# Shaping a nanobody against a GSKIP domain protein from Lichtheimia

Let's begin with a glutamate. It sits on a helix of our target, a GSKIP domain-containing protein from Lichtheimia, and a run of serines in the starting nanobody gathers around it. Every structure and outcome we will discuss comes from computation, and no binding has been measured.

Here is the target: MRKCSLDEELDAATREYDYGIVPGSCTVFVRDTANNVGRLDLTLLEDVLVVIDLTDQGYMVTSCSALSNAGLALATASKAQSHLNKPFETLESLLMAISPLFCQRFQEVLLSKLLQDPNTNKNSEEDVHQWVQPS

And here is the starting nanobody: DVQLVESGGGLVQPGGSLRLSCAASESIFRFFIMAWYRQGPGEQRELVAVISSSGITFYADSVKGRFTISRDNAKNMVYLLMSNLRPEDTAVYYCNRLDGEPWGQGTQVTVSS

We number each chain sequentially, without an antibody scheme, which makes that glutamate Glu92. The binder's Ser52, Ser53 and Ser54, in CDR2, hydrogen-bond to it. Nearby, the binder's Val50, Ile56 and Phe58 cover a hydrophobic patch that includes the target's Phe106, Leu110 and Leu114. CDR1 lies against the target's acidic first helix, and CDR3 meets its Lys113. Each round alters the running best and is judged against it.

## 1. Phe31Trp and Val50Phe

Together, Phe31Trp in CDR1 and Val50Phe in CDR2 are predicted to destabilize the complex. Beforehand, Phe31 rests on the target's Glu9, and Val50 on its Leu110 and Leu114. The variant cannot be placed reliably. Both side chains grow, so crowding is plausible, but we cannot say which is responsible.

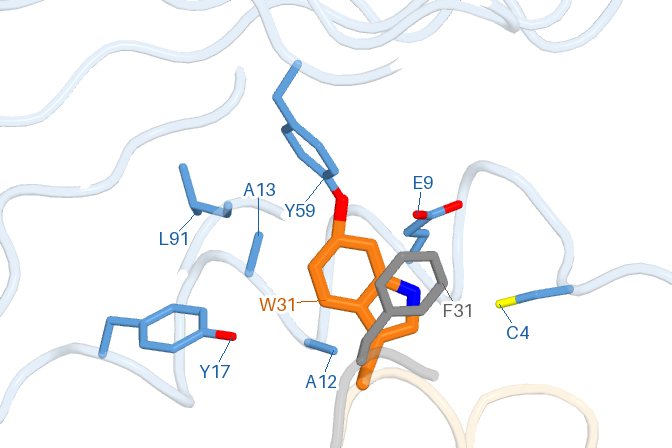
Phe31Trp, with the old side chain in gray, the new in orange, and target residues including Glu9, Ala12 and Tyr17 in blue. Only one of the repeated predictions is pictured each time, with dashes for its possible hydrogen bonds; a bond that most other predictions lack is treated as absent in the text.

## 2. Ser52Arg

Ser52Arg, in CDR2, is predicted to destabilize the complex severely. Serine hydrogen-bonds to the target's Glu92 and touches Phe106, whereas the arginine variant has no dependable pose. You might expect a salt bridge to the glutamate, but such a long side chain may have no room. We keep the starting design.

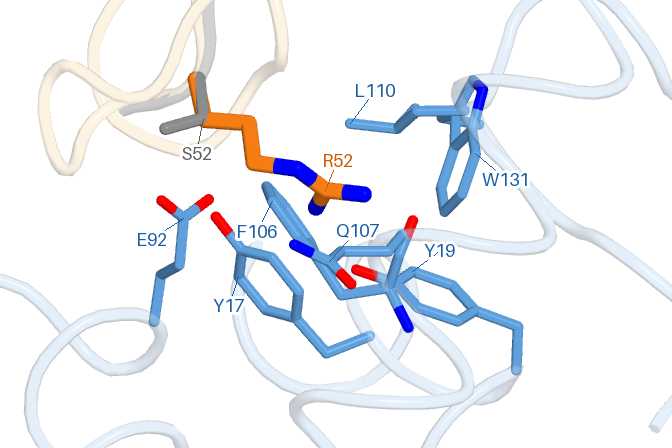
Ser52Arg overlaid on the earlier pose, among target residues including Glu92, Phe106 and Leu110.

## 3. Ser52Gly

Ser52Gly is predicted to stabilize the complex greatly, and becomes the running best. Glycine gives up the hydrogen bond and only grazes the target's Glu92 and Phe106. Meanwhile, the binder's Ile33 gains contact with the target's Tyr17 and Phe106, and the binder's Phe31 with Cys4. Removing the side chain may let neighboring residues settle closer, a gain that seems to outweigh the lost bond.

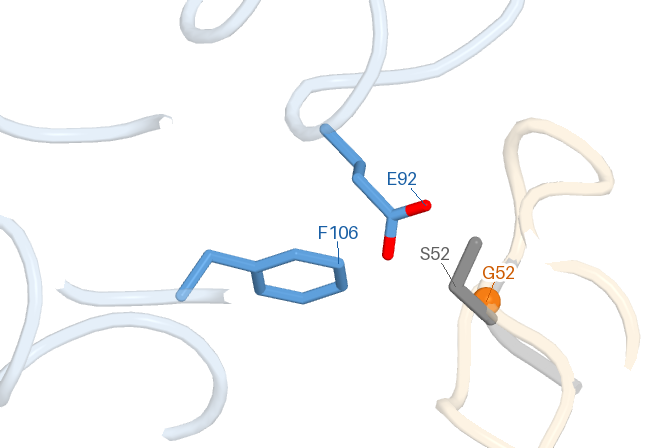
Ser52Gly beside the target's Glu92 and Phe106.

## 4. Gly52Asp and Tyr59Phe

For Gly52Asp with Tyr59Phe, both in CDR2, the prediction is a much less stable complex. The binder's Tyr59 only brushes the target's Leu114, and the variant gives us no trustworthy contacts. Aspartate would bring bulk and negative charge next to the target's Glu92, making it the likelier cause, although this round doesn't isolate it.

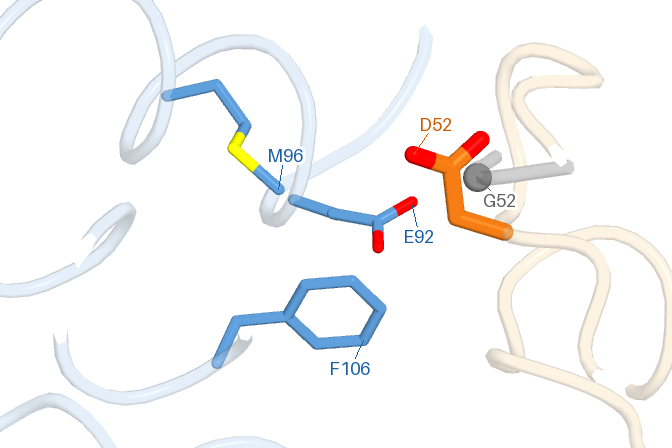
Gly52Asp with the target's Glu92, Met96 and Phe106.

## 5. Ser27Asp and Phe31Tyr

In CDR1, Ser27Asp and Phe31Tyr leave predicted stability about where it is, and neither is kept. Position 27 loses its hydrogen bonds to the backbone of the target's Arg2 and Cys4. The new tyrosine stays on Glu9 but leaves Cys4, and the binder's Ile28 comes off the target's Glu8. These contacts appear dispensable.

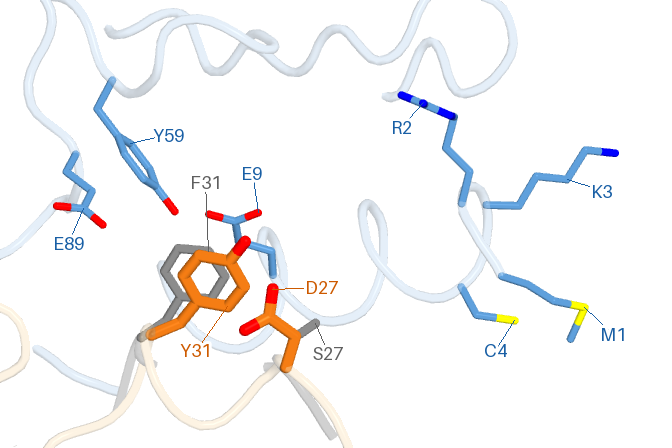
Phe31Tyr and Ser27Asp near target residues including Arg2, Cys4 and Glu9.

## 6. Ile28His

Ile28His is predicted neither to stabilize nor to destabilize the complex, so the running best stands. This CDR1 isoleucine touches the target's Cys4 and Glu8, while histidine retains only Cys4. Apparently the position can accept a more polar side chain.

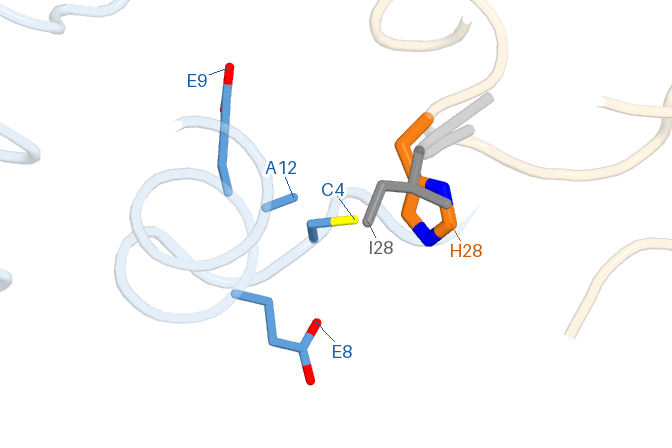
Ile28His with the target's Cys4, Glu8, Glu9 and Ala12.

## 7. Ser27Glu

Ser27Glu makes no real difference to predicted stability and is set aside. Serine's hydrogen bonds to the target's backbone at Arg2 and Cys4 give way to glancing contact. As in round 5, they seem worth little, perhaps because water serves that backbone equally well.

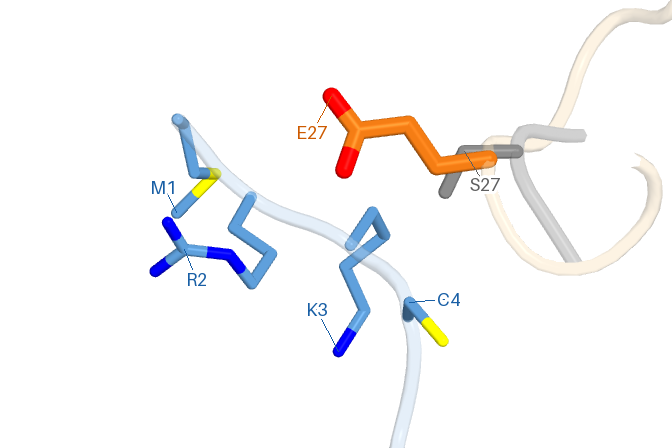
Ser27Glu beside the target's Met1, Arg2, Lys3 and Cys4.

## 8. Phe58Ile

Back in CDR2, Phe58Ile is predicted to destabilize the complex. The ring spans the target's Phe106, Gln107, Leu110 and Leu111, whereas isoleucine reaches only Leu110 and Leu114. Both side chains are hydrophobic, but the smaller, branched one probably covers this helix less well.

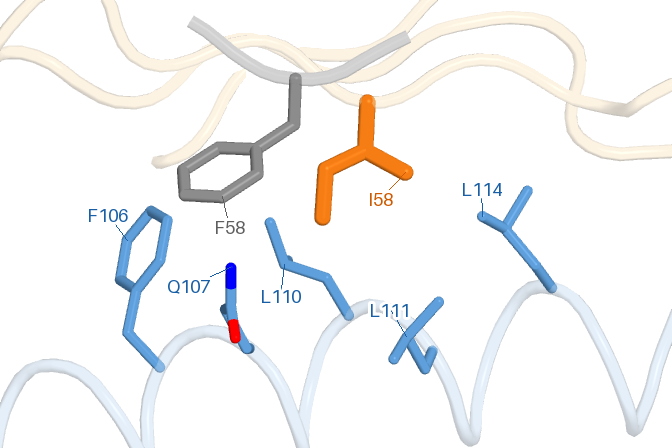
Phe58Ile against the target's Phe106, Gln107, Leu110, Leu111 and Leu114.

## 9. Gly52Lys

Gly52Lys brings a large predicted loss of stability. Glycine sits lightly against the target's Glu92 and Phe106, and with lysine no convincing pose emerges. Notice that variants of either charge have now fared badly here, while glycine beats serine. Lack of space is the simplest reading.

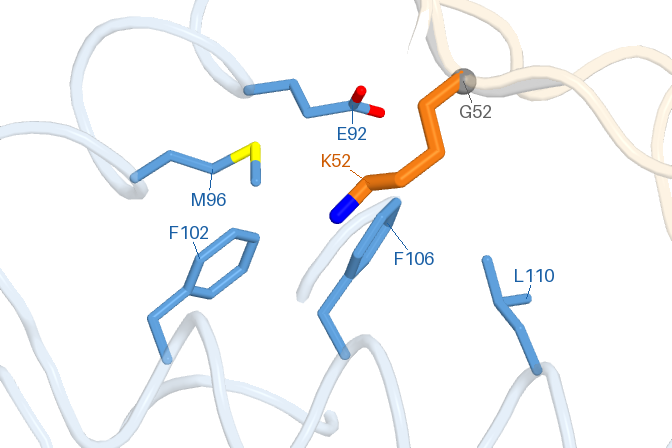
Gly52Lys overlaid on the earlier pose, with target residues including Glu92, Met96 and Phe106.

## 10. Leu98Phe

Leu98Phe, in CDR3, is predicted to destabilize the complex sharply. Leucine lies against the target's Lys113, which also forms a salt bridge with the binder's Asp99. The variant's placement is uncertain, so we can only suggest that a rigid ring fits lysine's hydrocarbon stem less well.

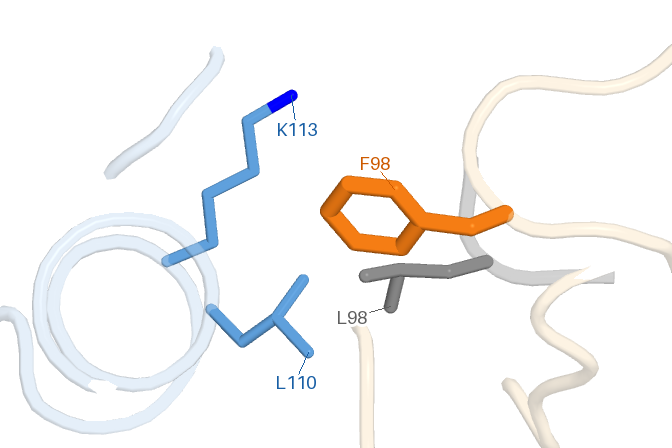
Leu98Phe beside the target's Leu110 and Lys113.

## 11. Phe58Tyr and Tyr59Met

With Phe58Tyr and Tyr59Met in CDR2, the modelled complex is far less stable. Yet tyrosine keeps all of phenylalanine's partners and adds the target's Leu114, which position 59 skims both before and after. The contacts don't explain this result. Burying a hydroxyl could be costly, or methionine could disturb the loop.

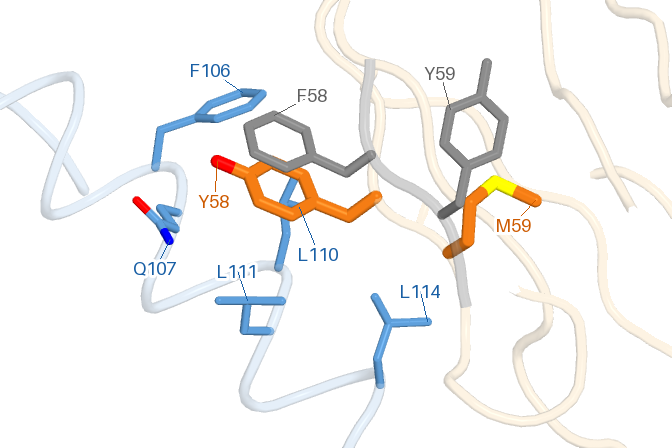
Phe58Tyr and Tyr59Met with target residues including Phe106, Leu110 and Leu114.

## 12. Phe32Tyr

Phe32Tyr, in CDR1, is predicted to stabilize the complex and joins Gly52 in the running best. Either ring rests on the target's Ala12. Elsewhere, the binder's Arg30 gains a salt bridge to the target's Glu9, while its Ile28 loses contact with Glu8. The hydroxyl may suit this polar helix and shift the loop, though we see no hydrogen bond from it to the target.

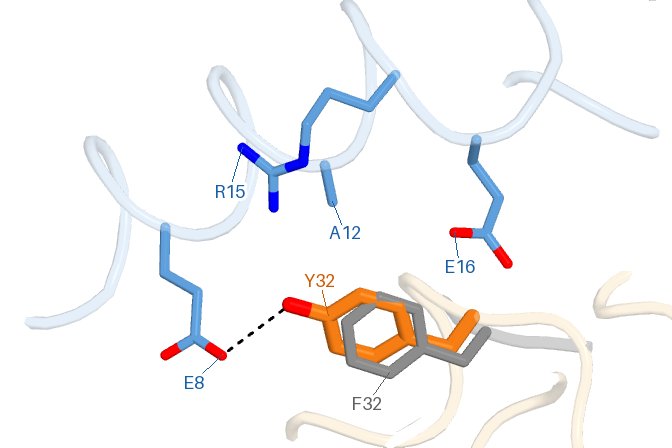
Phe32Tyr with the target's Glu8, Ala12, Arg15 and Glu16.

## 13. Phe31Gly and Gly55Ser

Combining Phe31Gly in CDR1 with Gly55Ser in CDR2 is predicted to stabilize the complex, and both are carried forward. Position 31 leaves the target's Glu8 and Glu9 for faint contact with Ala12, Glu16 and Tyr17. Position 55 remains at the fringe of Glu92.

In the binder's framework, Glu43 now touches the target's Asn119, and Gln44 makes a backbone hydrogen bond to it. The binder's Ser53 loses a hydrogen bond to Glu92. This suggests that the nanobody resettles, but neither change can take the credit alone.

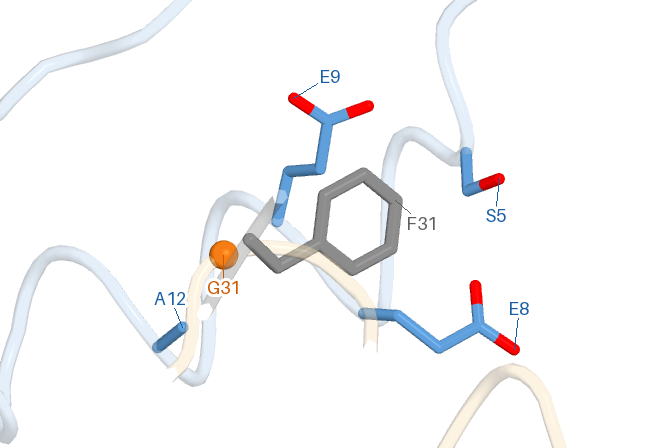
Phe31Gly with the target's Ser5, Glu8, Glu9 and Ala12.

## 14. Phe58Met

Phe58Met lowers the predicted stability of the complex. Methionine keeps the target's Gln107, Leu110 and Leu111, but trades Phe106 for Leu114, which the binder's Val50 no longer touches. Gains elsewhere do not compensate: the binder's Ile33 reaches Leu110, and its Ser53 and Asn73 hydrogen-bond to the target's Thr90 and Glu89, respectively. Isoleucine also loses Phe106, so contact between the two rings probably matters.

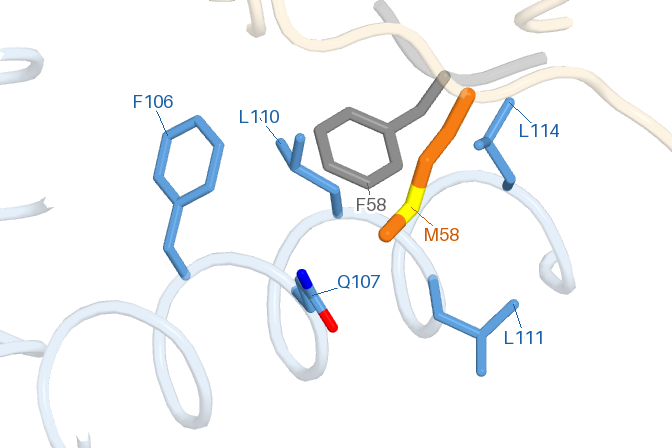
Phe58Met against the target's Phe106, Gln107, Leu110, Leu111 and Leu114.

## 15. Ser55Ile

Ser55Ile is predicted to destabilize the complex greatly. This CDR2 serine scarcely meets the target's Glu92, and the variant has no reliable pose, so contacts offer little explanation. Perhaps the turn accommodates glycine or serine but is strained by a branched, hydrophobic residue.

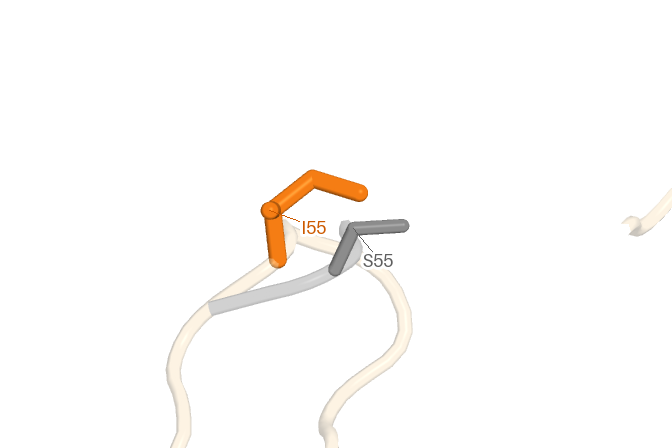
Ser55Ile overlaid on the earlier pose, with no target residue near enough to draw.

## 16. Ser54Arg

Next door, Ser54Arg causes a steep fall in predicted stability. Serine holds the target's Glu92 through backbone and side-chain hydrogen bonds and nestles against Ser93. We cannot place the arginine variant with confidence. Its complementary charge probably cannot replace that close fit.

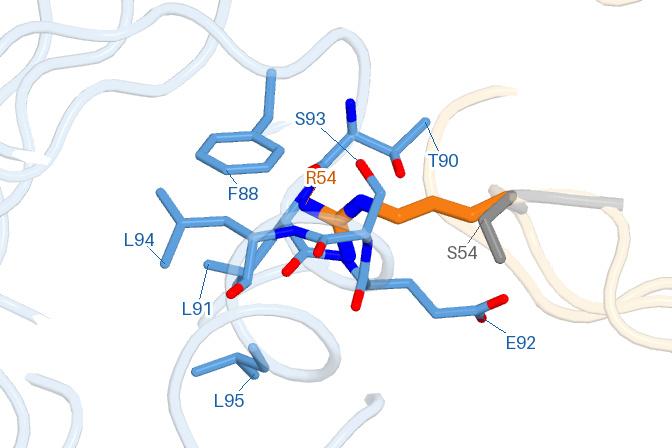
Ser54Arg overlaid on the earlier pose, with target residues including Thr90, Glu92 and Ser93.

## 17. Tyr32Asp

Tyr32Asp, in CDR1, is predicted to destabilize the complex severely. In the running best, tyrosine lies across the target's Ala12 and Glu16, while the variant's pose is unresolved. Aspartate removes the ring and would bring negative charge to an acidic helix, and either could account for the loss.

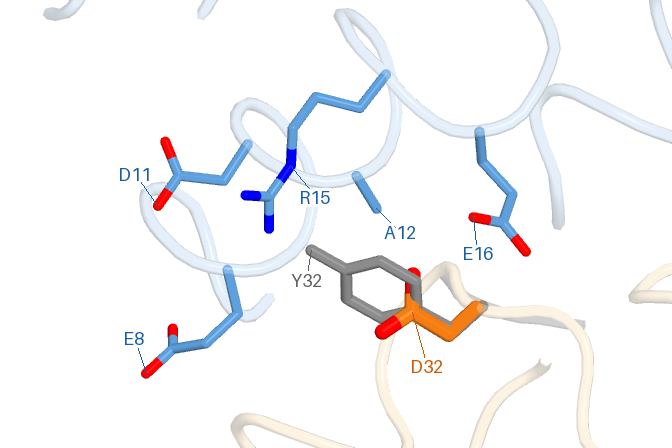
Tyr32Asp overlaid on the earlier pose, with target residues including Asp11, Ala12 and Glu16.

## What this target wants from a binder

Our best design comes from round 13. It carries Phe31Gly, Phe32Tyr, Ser52Gly and Gly55Ser, and is predicted to form a far more stable complex than the start, with a confidently modelled interface.

Here is its sequence: DVQLVESGGGLVQPGGSLRLSCAASESIFRGYIMAWYRQGPGEQRELVAVIGSSSITFYADSVKGRFTISRDNAKNMVYLLMSNLRPEDTAVYYCNRLDGEPWGQGTQVTVSS

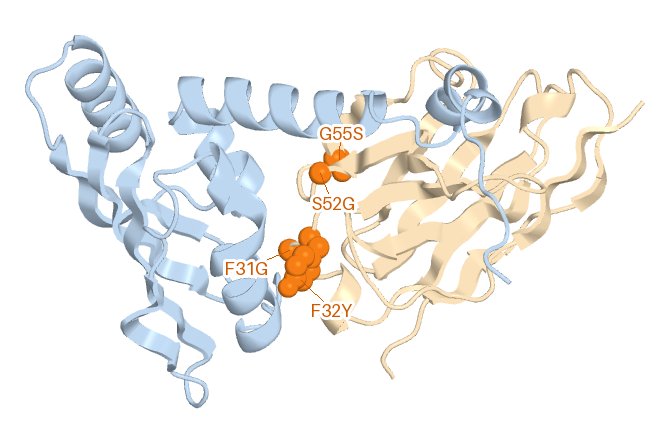
The whole final complex, with the target in pale blue, the binder in pale orange, and side chains that differ from the start as orange spheres.

So what should you take away? Around the target's Glu92, the predictions favor a compact CDR2: glycine at 52, serines at 53 and 54 for hydrogen bonding, and a small residue at 55. Over the hydrophobic patch, they favor phenylalanine at binder position 58, reaching the target's Phe106, with the binder's Ile33, Leu47, Val50 and Ile56 supplying further contact.

Along the acidic helix, they favor tyrosine at binder position 32 and, at least alongside Ser55, glycine at 31. Positions 27 and 28 tolerate the changes tried. The binder's Arg30 and Asp99 pair with the target's Glu9 and Lys113, and leucine is preferred to phenylalanine at binder position 98.

The predictions argue against aspartate at 32 and against giving up the ring at 58. Above all, they disfavor larger side chains at 52, 54 and 55, even where a positive charge looks like a natural partner for the target's glutamate.